User: The target is octanoyltransferase from Polaromonas sp.: MNMEIRHLGRVDYLPTYEAMQAFTLERTAATPNSLWICEHPPVYTQGLAGKIEHVLNPGDIPVVQTNRGGQVTYHGPGQVVAYPLIDLKQAGYYVKEYVYRIEEAVIRTLSHFGVTGHRVPGAPGIYVRLDDPFSHARLRPSPQPSPKGRGSSTPVLLPPLPGEGGGGGGPDPDPFHSLGKIAALGIKVSRHCTYHGVALNVAMDLEPFSRINPCGYAGLKTVDLRTIGVSVTWQEAADVLGQKLSSYLAP

The starting minibinder is: GFKKIEIEIAGIKVSFLVKEDEDPRQTKILKEYVKEFKKNVDKFKDQKFREKVFEKYVKKLEKEGLEDAYPFLLYLPEYLLYLFRGYWNQ

Where do they meet?

Expert: All structures and binding effects here are computed predictions, not measurements. The binder's second strand pairs with the target backbone at L48 and G50. Its third helix supplies most of the interface, lying against target V95, P124, I187 and nearby loops.

User: What does Y75→F/Y82→I do?

Expert: In that helix, Y75 touches target G69, G70 and P124 and hydrogen-bonds to the L185 backbone, while Y82 meets target N213 and G216. Predicted affinity is far higher, making this variant the parent sequence. The binder shifts: F75 adds target G186 and I187, I82 meets target F176 and Y217, and R85 pairs with target D174. Better nonpolar packing may explain this, though neither swap is isolated.

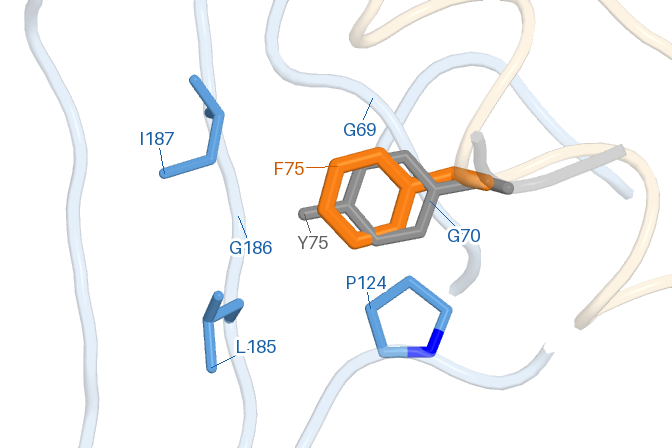
Y75→F, with the old side chain gray, the new one orange, and target G69, G70, P124 and L185 to I187 blue. In every panel, a dashed line is a polar contact in that particular model; the text counts only contacts that most of the models share.

User: And F75→G, where the ring lies against target G69, P124 and I187?

Expert: It comes out far behind in the prediction. Glycine only grazes target G70, and binder I82 loses target Y217. In this background, apparently nothing makes up for the ring's packing.

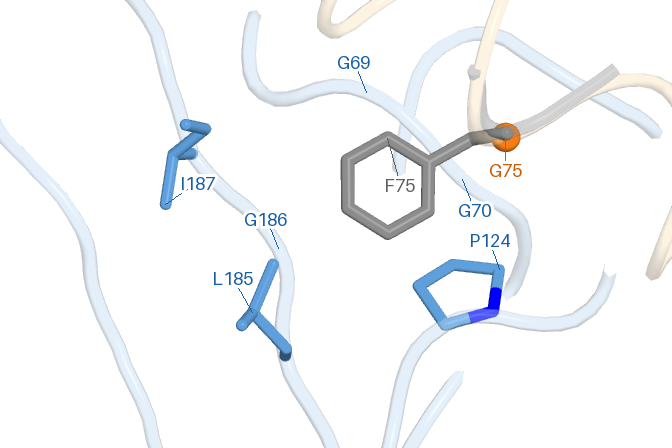
F75→G beside target G69, G70, P124 and I187.

User: What about E22→D/E78→R?

Expert: Binder loop residue E22 forms a salt bridge with target K188, and third-helix E78 forms one with target K181. Predicted affinity is much lower, with no reliable placement of the binder. Arginine may repel K181, but the shorter aspartate could also contribute.

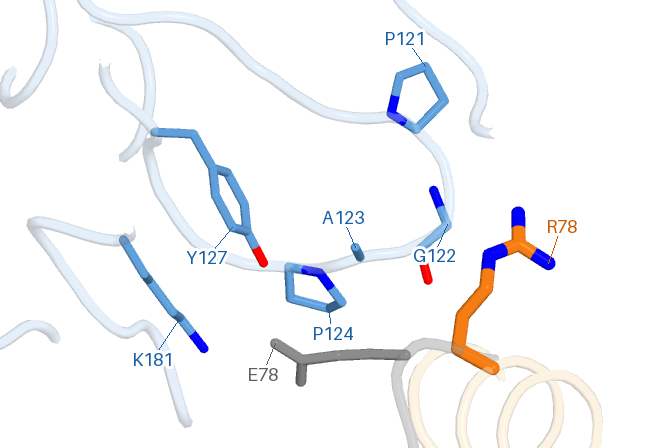
E78→R near target G122, A123, P124 and K181.

User: How does Y79→H fare?

Expert: Y79, in the binder's third helix, rests against target A49, G50 and Q71. The variant comes out behind in the prediction. Histidine hydrogen-bonds to A49 and Q71, but binder S15 loses its backbone bond to target G50. The larger ring may help seat the neighbouring strand.

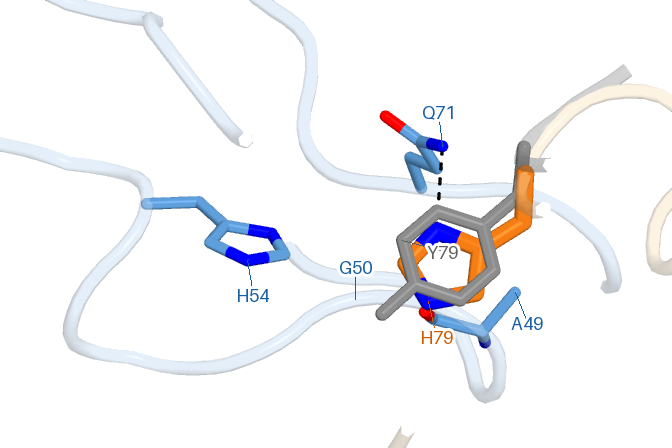
Y79→H among target A49, G50, H54 and Q71.

User: What happens with F75→G/L83→A/R85→L?

Expert: Along the same helix, F75 covers the target patch around P124, L83 touches target Y217, and R85 pairs with target D174. The prediction puts this far behind, without a dependable binding arrangement. Removing packing and a charge pair together probably costs too much.

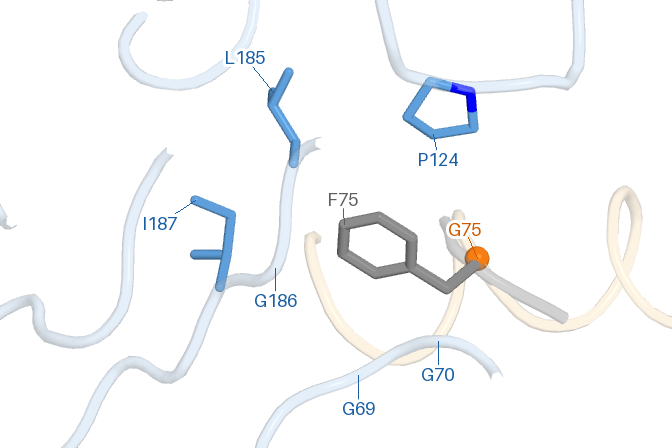
F75→G, overlaid on the parent sequence's pose, near target G69, P124 and I187.

User: And E51→R/D68→N?

Expert: Second-helix E51 touches target P121, while third-helix D68 hydrogen-bonds to the target backbone at R191 and H192. Predicted affinity is far lower, and the docking is uncertain. A carboxylate may suit that loop's backbone amides better than neutral asparagine, though the swaps cannot be separated.

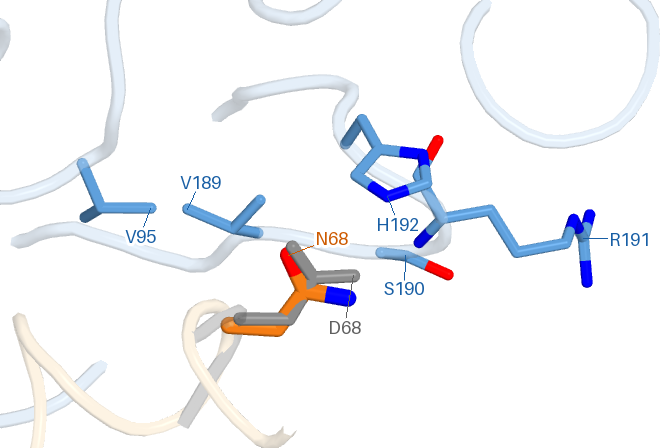
D68→N, overlaid on the parent sequence's pose, beside target V189 to H192.

User: What of Q47→S/D68→L/Y79→R?

Expert: Second-helix Q47 touches target P121, D68 holds the target's R191 loop, and Y79 meets target A49 and Q71. This comes out far behind in the prediction, with no trustworthy geometry. Leucine's side chain cannot hydrogen-bond, which is one possible cause.

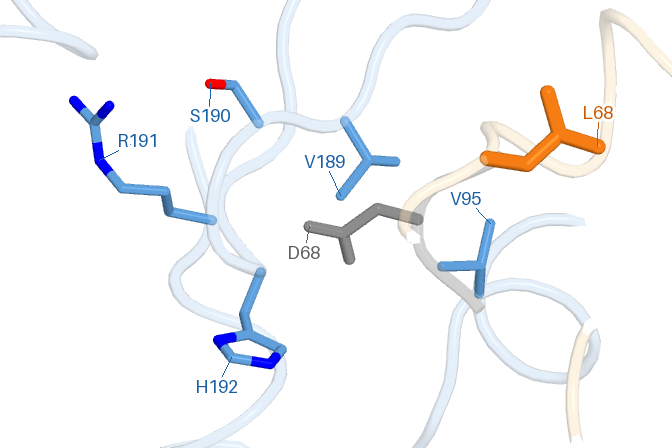
D68→L, overlaid on the parent sequence's pose, facing target V189, R191 and H192.

User: What does E55→W do?

Expert: E55, in the binder's second helix, forms a salt bridge with target K96. Predicted affinity is much lower, and no clear binding mode emerges. Tryptophan cannot keep the charge pair, and its bulk may also fit poorly.

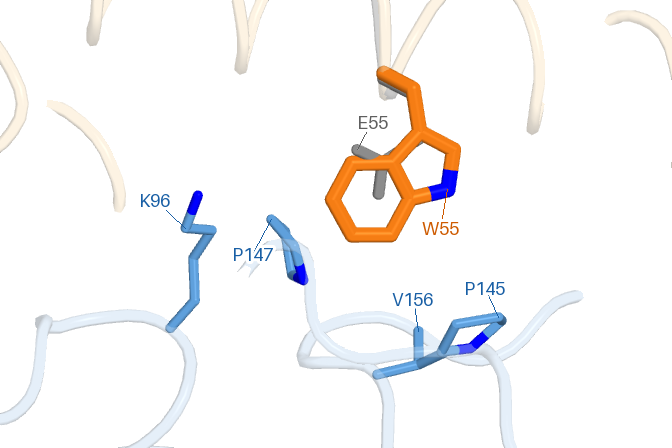
E55→W near target K96, P145, P147 and V156.

User: And K19→E?

Expert: K19, on the binder's second strand, has no lasting target contact. The variant comes out ahead in the prediction and becomes the parent sequence. E19 hydrogen-bonds to target N67 and forms a salt bridge with target K188, suggesting that negative charge suits this spot.

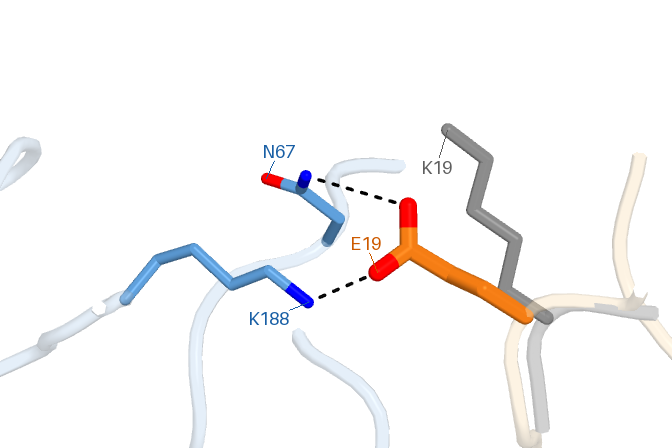
K19→E beside target N67 and K188.

User: How about E6→K/E22→D/L74→F?

Expert: First-strand E6 pairs with target K51, E22 with target K188, and third-helix L74 touches target V99 and P124. Predicted affinity is about unchanged, so the parent sequence stays. Both salt bridges fade, while F74 lies against target V95, K96 and V99, the latter two lost by binder Y70. Gains and losses may cancel.

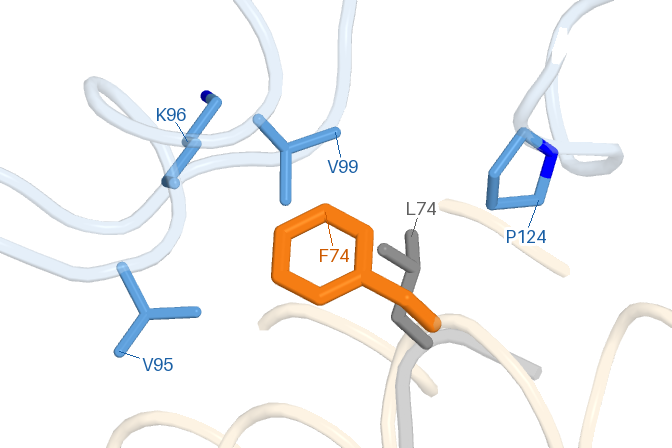
L74→F among target V95, K96, V99 and P124.

User: What about L74→V/F75→W/L83→M?

Expert: Binder L74 and F75 both touch target P124, while L83 now only brushes target Y217. This variant comes out behind in the prediction. The binder sits differently: V74 meets target V95 and V99, W75 meets target L48, A49 and G69, and M83 grazes target K51. Neither V74 nor W75 holds P124, perhaps because the changed sizes fit the earlier seat poorly.

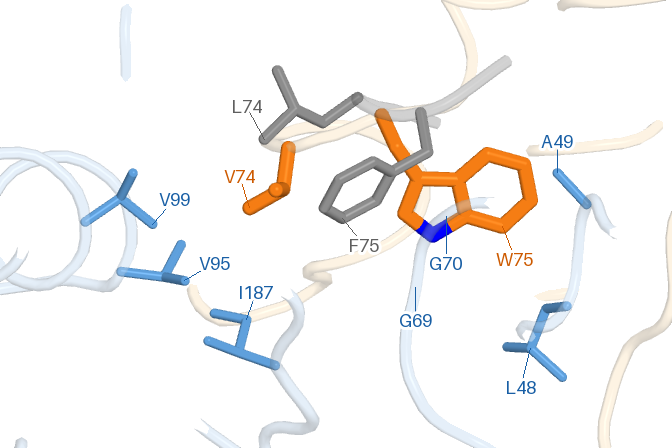
F75→W and L74→V near target L48, A49, G69, V95 and V99.

User: And Q47→P, at the glutamine touching target P121?

Expert: It comes out level in the prediction and is not kept. Proline makes no persistent target contact, so that touch probably matters little.

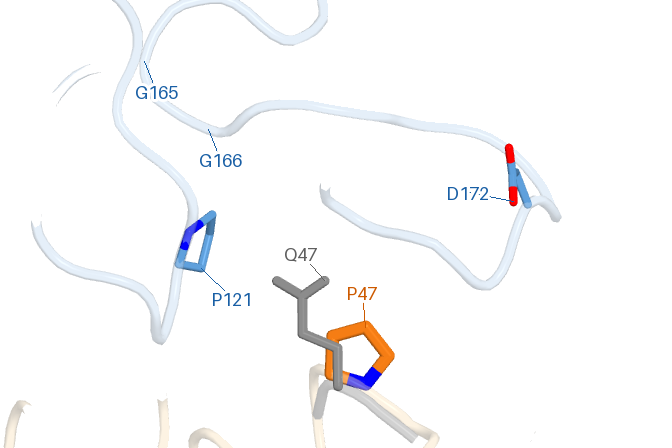
Q47→P near target P121, G165, G166 and D172.

User: What does L17→K do?

Expert: Second-strand L17 lies against target L48 and Q65 and pairs with the L48 backbone. Predicted affinity is much the same, and the parent sequence stands. Lysine keeps the backbone bond and hydrogen-bonds to Q65, although binder E6 loses target K51. Strand pairing may matter more here than the side chain.

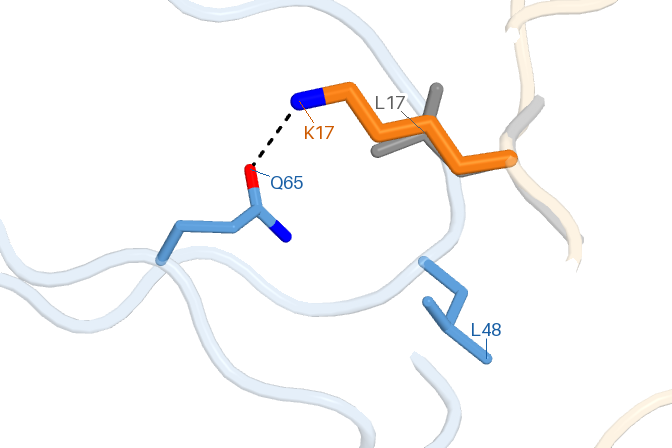
L17→K beside target L48 and Q65.

User: How does F72→E/F75→G/P77→A fare?

Expert: In the third helix, F72 touches target L48, F75 covers the target patch around P124, and P77 skims target G122. Predicted affinity is higher, and this becomes the parent sequence. E72 keeps L48 and adds a salt bridge with target K188, while G75 and A77 make only glancing contact. Binder Y79 gains a hydrogen bond to target H54, and L83 reaches target P214. The new charge pair, or removing a proline from the helix, may offset the missing ring, but no single swap can take the credit.

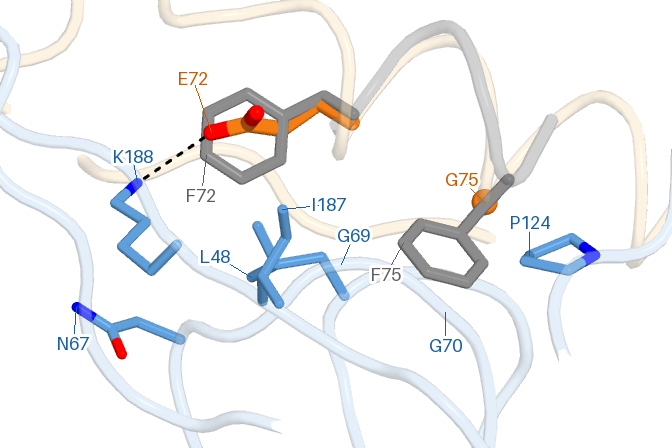
F75→G and F72→E near target L48, G70, P124 and K188.

User: Which design is best overall?

Expert: That variant, which comes out far ahead of the start in the prediction: GFKKIEIEIAGIKVSFLVEEDEDPRQTKILKEYVKEFKKNVDKFKDQKFREKVFEKYVKKLEKEGLEDAYPELLGLAEYLLILFRGYWNQ

Relative to the start, it carries K19→E/F72→E/Y75→G/P77→A/Y82→I.

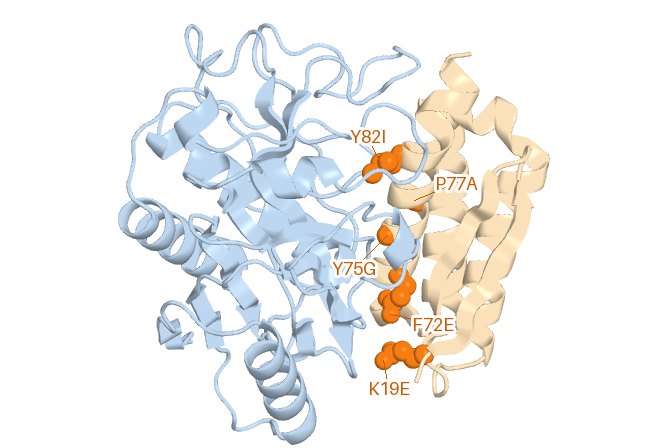
The whole final complex, with the target pale blue, the binder pale orange and side chains that differ from the start as orange spheres.

User: So what does this target want from a binder?

Expert: The predictions favor acidic side chains facing the target's lysines: binder E19 and E72 at K188, E55 at K96, and E78 at K181. They also favor keeping binder D68 against the target's R191 loop and R85 against target D174. Of these positions, only 19 and 55 are tested alone.

Around those charges, the favored binder pairs its backbone at 15 and 17 with target G50 and L48, keeps tyrosine at 79, and sets nonpolar L81 and I82 against target F176. Binder positions 17 and 47 tolerate the swaps tried.

The predictions argue against tryptophan at 55, histidine at 79, and combinations that remove the acid at 68 or 78. Position 75 depends on context: phenylalanine fits, tryptophan falls behind in the combination tried, and glycine is favored only alongside E72 and A77.